Side-chain edits to a minibinder against a putative LOV domain-containing protein

The binder covers a mostly helical surface of its target, a putative LOV domain-containing protein from land plants (Embryophyta). Small and hydrophobic residues lie beside arginines on this surface, with strands, loops and the target's N-terminus around its edges. All structures and binding effects described here are computed estimates that await experimental confirmation.

Target sequence: MISLTRIQQSFVLSDPNLPDMPIVYASDLFCDLTGYSREEVVGRNCRFLQGPDTDPEDVQKIREAVKEEQACTVKILNYRKDKTPFYNYLQVSPVRNCGGKVAFYVGVQLEMGEVDTDTSQETGMSAHAKQLGTVGLVRVAVRSLQGSGLRRTLKRTV

Starting binder, 91 residues: MSIEEIALQAYEEFENTKFKSIEEALKFAEKYKPYFLEFVKKLKKDPSKVNKFSAIFFYYIFWELLELYGLEDEEVEKELALLLKYIEENF

Predicted starting complex, target first:
């Protein structure tokens, strides 16, 4: 069984079936990246990471992807708790239950410099491919818990 | 193209496709099944020589095709069980 707590990447799960799609799980590396504690982020919509210079077009891409139940990749300007800006190479993807309905959205973060680009390494795996690999791991972890109290399990790990 | 590049390509194509029918999903499955099986053969021969993210990409694609898009394929089901075990042991 793949455990969410063993996934060594920055990610959150948000629940689109609750009002305003709140974060229900945040990884330790997400908290390290953003400077927020898990307690401070659970129950809030991810938009709290946005700030005055965040491009509205990037925000709109995320809204449209969620509305259409599709994945998207954007490099979006976010802000840590201490208000320092950082570019977040963000992958947002639906996580579906066994019935095919969207149970969660996973957001996987990677801090990049303003001018950094996604490039292949000699091993053949790009940052984008590793982000998609994390989405896959989260999907496997969530699916392996379905039908036996997934919501209760996520509460205990938060 | 390497099997690793094909796995990523299939995963991205899968993410960007809204299948409108079972027929579309089966065509996608037919396109990528030979590469999935090739990957599993490499894994069975030497697990240390395969890319673990490629395992995730192939697993997710074919798991979704079976669970959500009506693929009925016993060979895929059998090989997915092996692939899940590999993923659990390596992540």
């Amino acid at each position: 069984m793949i455990s969410l707590t063993r996934i060594q990447q920055s990610f959150v799960l948000s629940d689109p079936n609750l009002p305003d799609m709140p974060i229900v799980y945040a990884s330790d590396l997400f908290c390290d990246l953003t400077g927020y504690s898990r307690e401070e982020v659970v129950g809030r919509n991810c938009r709290f990471l946005q700030g005055p210079d965040t491009d509205p077009e990037d925000v709109q891409k995320i809204r449209e992807a969620v509305k259409e139940e599709q994945a998207c990749t954007v490099k979006i300007l976010n802000y840590r708790k201490d208000k320092t800006p950082f570019y977040n190479y963000l992958q947002v993807s639906p996580v579906r239950n066994c019935g095919g309905k969207v149970a969660f959205y996973v957001g996987v973060q990677l801090e990049m410099g303003e001018v950094d680009t996604d490039t292949s390494q000699e091993t053949g795996m790009s940052a984008h491919a590793k982000q998609l690999g994390t989405v896959g791991l989260v999907r496997v972890a969530v699916r392996s818990l379905q039908g036996s109290g997934l919501r209760r399990t996520l509460k205990r790990t938060v | 193209m390497s099997i690793e590049e094909i796995a990523l390509q299939a995963y991205e194509e899968f993410e960007n496709t809204k299948f409108k029918s079972i027929e579309e999903a089966l065509k996608f499955a037919e396109k990528y099944k030979p590469y999935f099986l090739e990957f599993v053969k490499k894994l069975k021969k030497d697990p240390s020589k395969v890319n673990k993210f490629s395992a995730i990409f192939f697993y997710y694609i074919f798991w979704e095709l079976l669970e959500l898009y009506g693929l009925e394929d016993e060979e895929v089901e059998k090989e997915l069980a092996l692939l899940l075990k590999y993923i659990e042991e390596n992540f």

The binder meets the target mainly through helices 1 and 3, with further contacts from a loop and its C-terminal end. Each candidate is a single edit to the baseline, meaning the best design so far.

Candidate 1. The edit is isoleucine 56 to leucine, in binder helix 3, where the isoleucine rests against target Gly136 and Leu137. It is predicted to render the binder neither more nor less potent at binding the target, so the starting design remains the baseline. Leu56 keeps the contact with Leu137 and trades Gly136 for target Gly133. The two isomers probably cover this glycine-rich stretch about equally well.

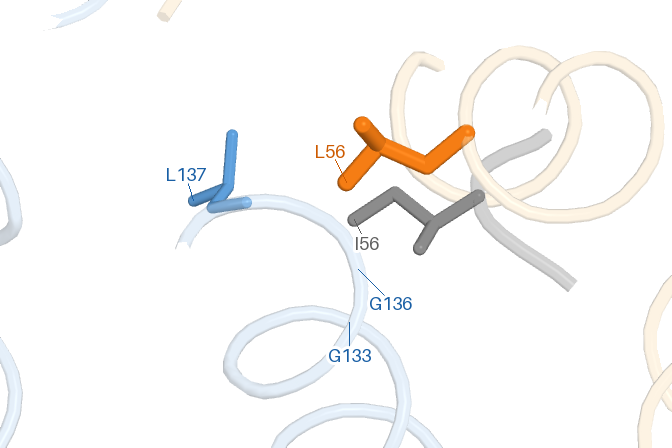
Isoleucine 56 to leucine, with the old side chain in gray, the new one in orange, and target Gly133, Gly136 and Leu137 in blue. These views use one predicted model apiece and draw its polar contacts as dashes; the description keeps to bonds found in a majority of the models.

Candidate 2. Glutamate 67 to isoleucine changes a helix 3 residue that only grazes target Cys98 and Arg143. This variant is computed to be about level with the baseline in binding and is not kept. Ile67 settles against Cys98, while binder Phe57 loses contact with target Ala129. The small hydrophobic gain may be offset by that loss.

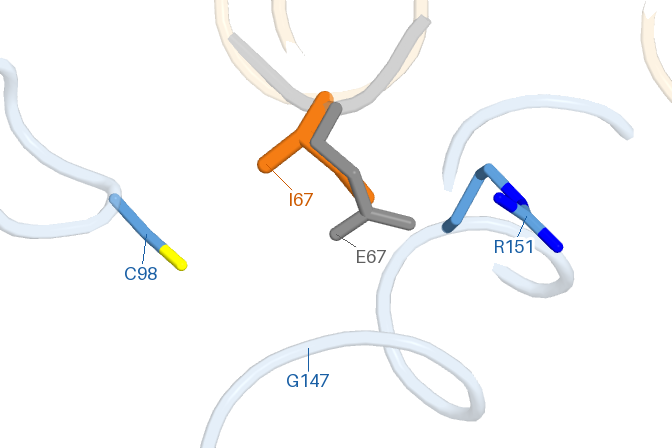
Glutamate 67 to isoleucine, with the old binder laid onto the new pose, near target Cys98, Gly147 and Arg151.

Candidate 3. Isoleucine 87 to tryptophan enlarges a helix 4 side chain that lies against target Ile2. Here the edit lowers predicted binding, and the baseline stands. Trp87 reaches target Leu137 and Val140 as well as Ile2, but contacts change elsewhere. Binder Lys18 leaves target Gln70, binder Leu68 trades target Gly100 for Cys98, and binder Trp63 picks up target Gly149. The bulky ring may disturb the wider fit even as it touches more of the target.

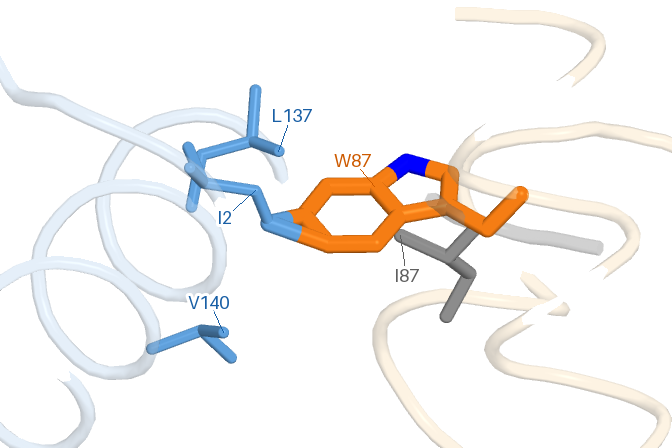
Isoleucine 87 to tryptophan, with target Ile2, Leu137 and Val140.

Candidate 4. The edit is phenylalanine 57 to tryptophan, in helix 3, where the phenyl ring sits on target Met125, Ala129, Leu132 and Gly133. The predicted affinity conferred by the edit exceeds that of the baseline, and Trp57 is carried forward. The indole keeps those contacts and adds a hydrogen bond to the Leu132 backbone, which phenylalanine's ring cannot donate. That bond is a plausible source of the gain, although the pose also shifts, parting binder Leu8 from target Ala129 and breaking the hydrogen bond between binder Tyr60 and target Arg139.

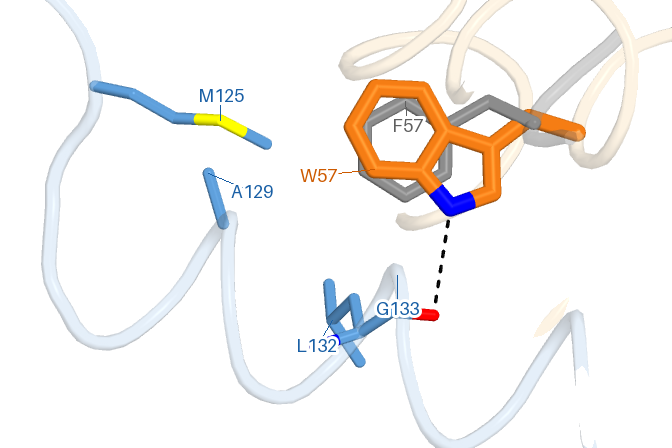
Phenylalanine 57 to tryptophan, with target Met125, Ala129, Leu132 and Gly133.

Candidate 5. Tryptophan 63 to tyrosine alters a helix 3 ring that leans on target Arg143. The edit is predicted to render the binder less potent at binding the target, so Trp63 stays. Tyr63 still meets Arg143, while binder Glu15 loses a contact with target Ala71. The broader indole probably offers the long arginine side chain a better surface to lie along.

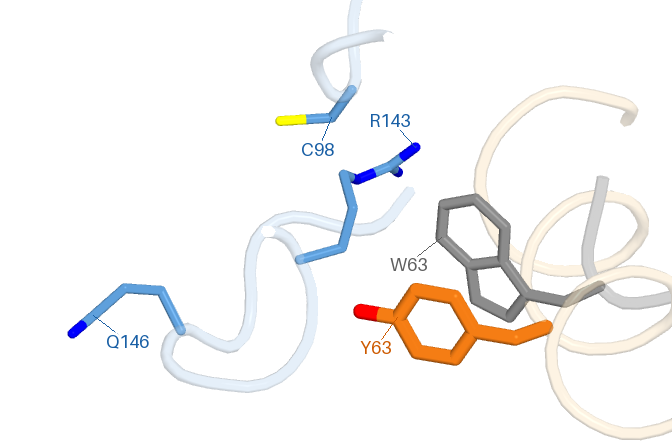
Tryptophan 63 to tyrosine, with target Cys98, Arg143 and Gln146.

Candidate 6. Phenylalanine 53 to leucine changes a helix 3 residue that spans target Met125, Gly133 and Leu137. This variant is modelled as a weaker binder than the baseline and is set aside. Leu53 holds Met125 and Gly133 but no longer reaches Leu137, and the salt bridge from binder Lys18 to target Glu68 disappears. A flat ring seems better able to lie over the glycine and reach the hydrophobic residues on either side.

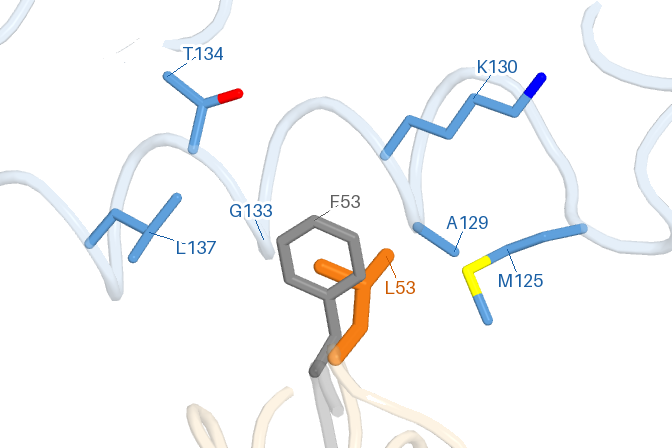
Phenylalanine 53 to leucine, with target residues including Met125, Gly133 and Leu137.

Candidate 7. Isoleucine 56 to methionine returns to the helix 3 position facing target Gly136 and Leu137. Here the edit sharply lowers predicted binding, and Ile56 is retained. The complex cannot be modelled with confidence, so there are no reliable new contacts to interpret. Since leucine is tolerated, the site may prefer a compact, branched side chain to a longer, flexible one.

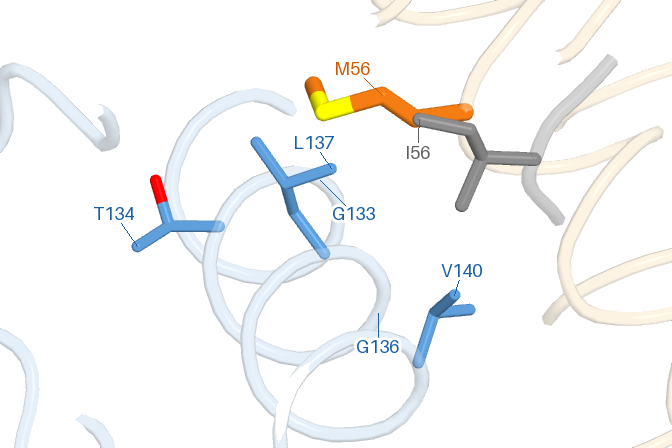
Isoleucine 56 to methionine, with target residues including Gly133, Gly136, Leu137 and Val140.

Candidate 8. The edit is glutamate 67 to tyrosine, at a helix 3 position that has no persistent target contact in the current baseline. The computed affinity trails that of the baseline by a wide margin, and the edit is dropped. Tyr67 finds no lasting partner either, so the contacts do not explain the result. Isoleucine is neutral here on the starting design, which tentatively points to the ring's bulk more than to the lost charge.

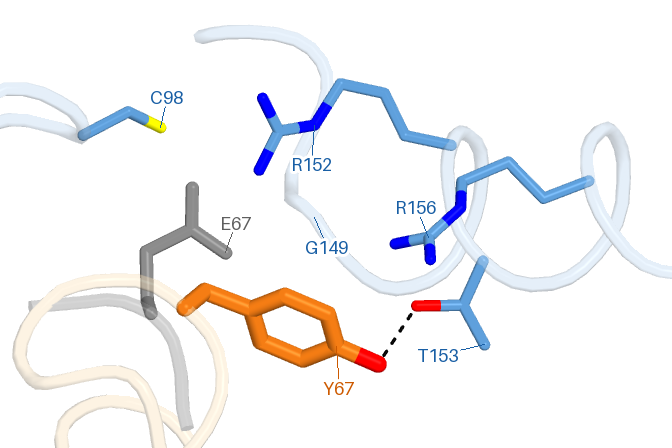
Glutamate 67 to tyrosine, with target residues including Cys98, Gly149 and Arg152.

Candidate 9. Leucine 8 to tryptophan changes a helix 1 residue that lightly brushes target Ala129 and Leu132. The edit is predicted to render the binder far less potent at binding the target, and the baseline is unchanged. No dependable binding arrangement emerges for this candidate. Binder Trp57 already occupies the same patch, so one possibility is that there is no room for another indole.

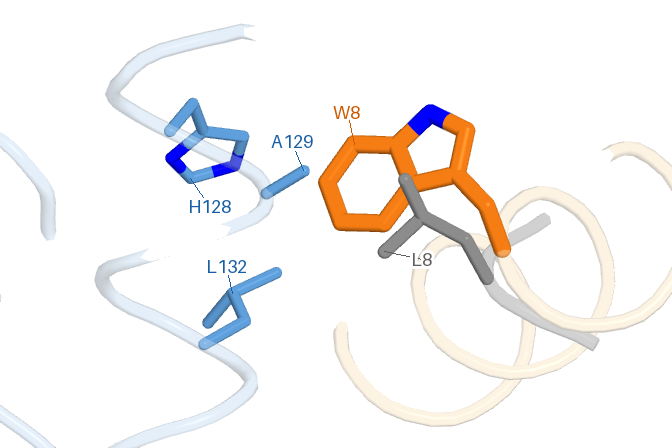
Leucine 8 to tryptophan, with target His128, Ala129 and Leu132.

Candidate 10. Lysine 18 to threonine falls in a binder loop, where the lysine forms a salt bridge with target Glu68 and lies against Gln70. The threonine variant is expected to be a weaker binder than the baseline and is not adopted. Thr18 makes no sustained contact with the target. Being short and uncharged, it presumably can neither span the gap nor replace the charge pair.

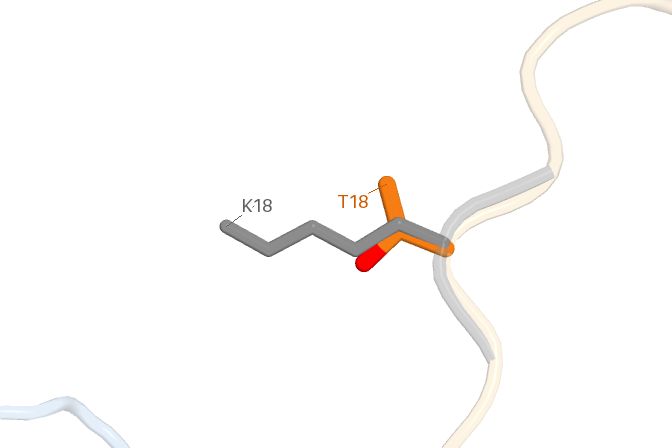
Lysine 18 to threonine, with the old binder laid onto the new pose and no target residue near enough to be drawn.

Candidate 11. The edit is lysine 52 to phenylalanine, in helix 3, where the lysine has no regular partner on the target. Here the edit raises predicted binding, and Phe52 joins the baseline. The new ring rests on target Leu137 and the pose shifts, bringing binder Phe91 against target Arg6 and Ile7 while binder Glu88 leaves target Met1. Fuller burial of Leu137 is a likely reason for the gain, perhaps helped by the added packing at the binder's C-terminus.

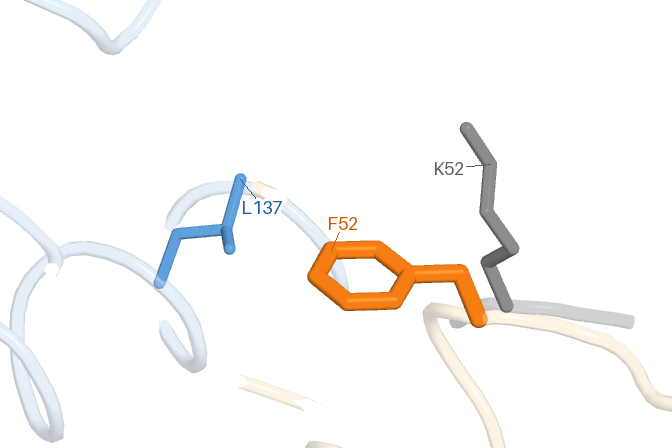
Lysine 52 to phenylalanine, with target Leu137.

Candidate 12. Tyrosine 60 to aspartate replaces a helix 3 ring that lies against target Arg139. The predicted affinity conferred by this edit far exceeds that of the baseline, and Asp60 is carried forward. It still touches Arg139 and now forms salt bridges with both that residue and target Arg143. Elsewhere, binder Leu68 gains target Arg96 and Cys98, and binder Glu88 regains target Met1, while binder Glu12 loses its hydrogen bond to target His128 and its contact with Leu132. A negative charge shared by arginines on neighboring helical turns probably accounts for most of the gain.

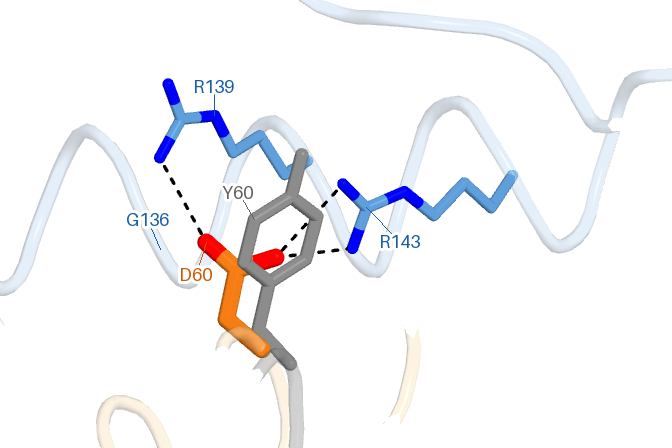
Tyrosine 60 to aspartate, with target Gly136, Arg139 and Arg143.

Candidate 13. Phenylalanine 91 to asparagine changes the binder's C-terminal residue, which nestles among target Ile2, Arg6, Ile7 and Leu137. In the prediction, the edit leaves the binder about as potent as before, and Phe91 stays. Asn91 touches Ile2 and makes a backbone hydrogen bond to Arg6, giving up the other packing. The bond may compensate, or packing at a mobile chain end may simply count for little.

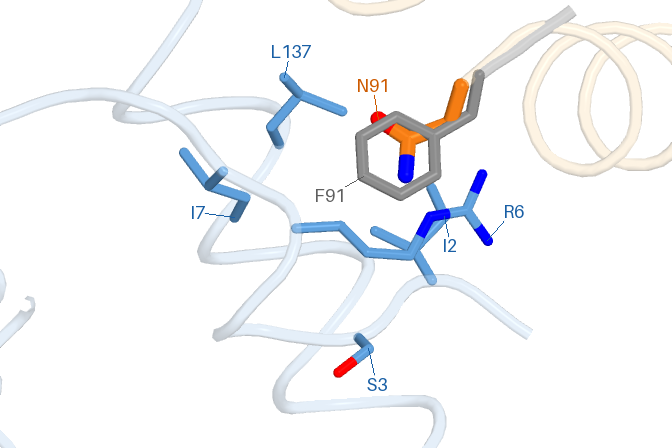
Phenylalanine 91 to asparagine, with target Ile2, Ser3, Arg6, Ile7 and Leu137.

Candidate 14. Isoleucine 56 to leucine is now made on a baseline carrying Phe52, Trp57 and Asp60, with the isoleucine still against target Gly136 and Leu137. This variant is essentially no different from the baseline in computed binding and is not kept. Leu56 touches the same residues, and binder Trp57 picks up a contact with target Met125. As in candidate 1, the two branched side chains appear interchangeable.

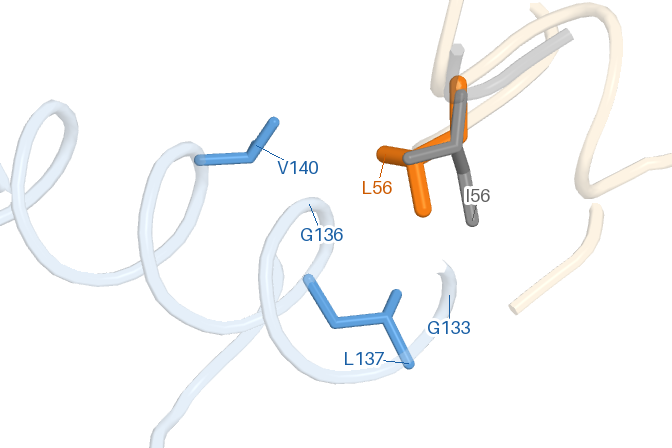
Isoleucine 56 to leucine, with target Gly133, Gly136, Leu137 and Val140.

Candidate 15. The edit is glutamate 64 to alanine, in helix 3, where the glutamate forms a salt bridge with target Arg143. Here the edit raises predicted binding, and Ala64 enters the baseline. The alanine has no stable target contact, while binder Glu88 moves from target Met1 to Ile2 and binder Leu68 leaves target Gly100. These contacts do not readily explain the gain. With binder Asp60 already paired to Arg143, a second acid nearby may be redundant or repel the first, and alanine also tends to stabilize helices.

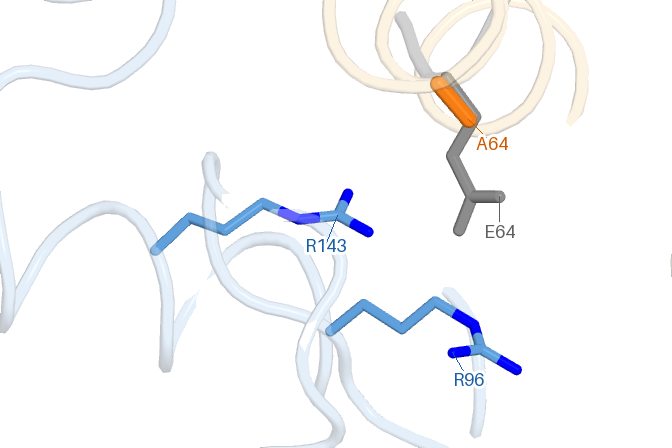
Glutamate 64 to alanine, with target Arg96 and Arg143.

Candidate 15 ranks highest in the series. It combines lysine 52 to phenylalanine, phenylalanine 57 to tryptophan, tyrosine 60 to aspartate and glutamate 64 to alanine, all in helix 3. Its predicted binding is far better than that of the starting design, and its interface is modelled with confidence.

Final binder sequence: MSIEEIALQAYEEFENTKFKSIEEALKFAEKYKPYFLEFVKKLKKDPSKVNFFSAIWFYDIFWALLELYGLEDEEVEKELALLLKYIEENF

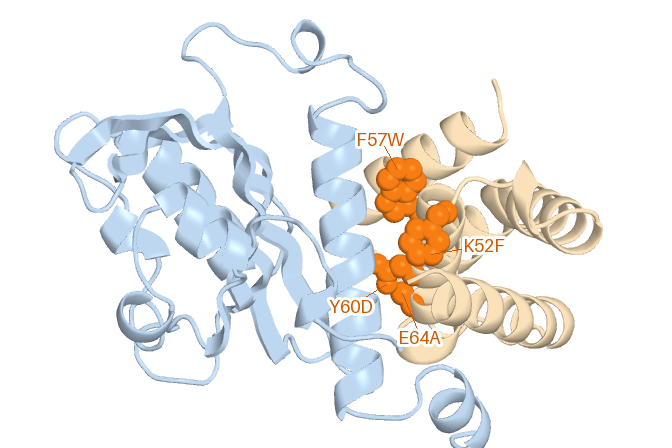
The whole final complex, with the target in pale blue, the binder in pale orange and the side chains that differ from the start as orange spheres.

Against this target, the predictions favor a binder whose helix 3 is hydrophobic where it faces target Met125 through Leu137. That means phenylalanines at binder positions 52 and 53, isoleucine or leucine at 56, and a tryptophan at 57 that both packs and hydrogen bonds to the target backbone. Opposite target Arg139 and Arg143, they favor aspartate at 60, tryptophan at 63 and, with that aspartate present, alanine over glutamate at 64. At the rim, they favor a long, positive side chain at 18 to reach target Glu68.

Binder position 91 accepts asparagine and position 67 accepts isoleucine with little predicted change. The predictions disfavor the smaller side chains tried at 18, 53 and 63, as well as tryptophan at 87. They weigh most heavily against methionine at 56, tryptophan at 8 and tyrosine at 67.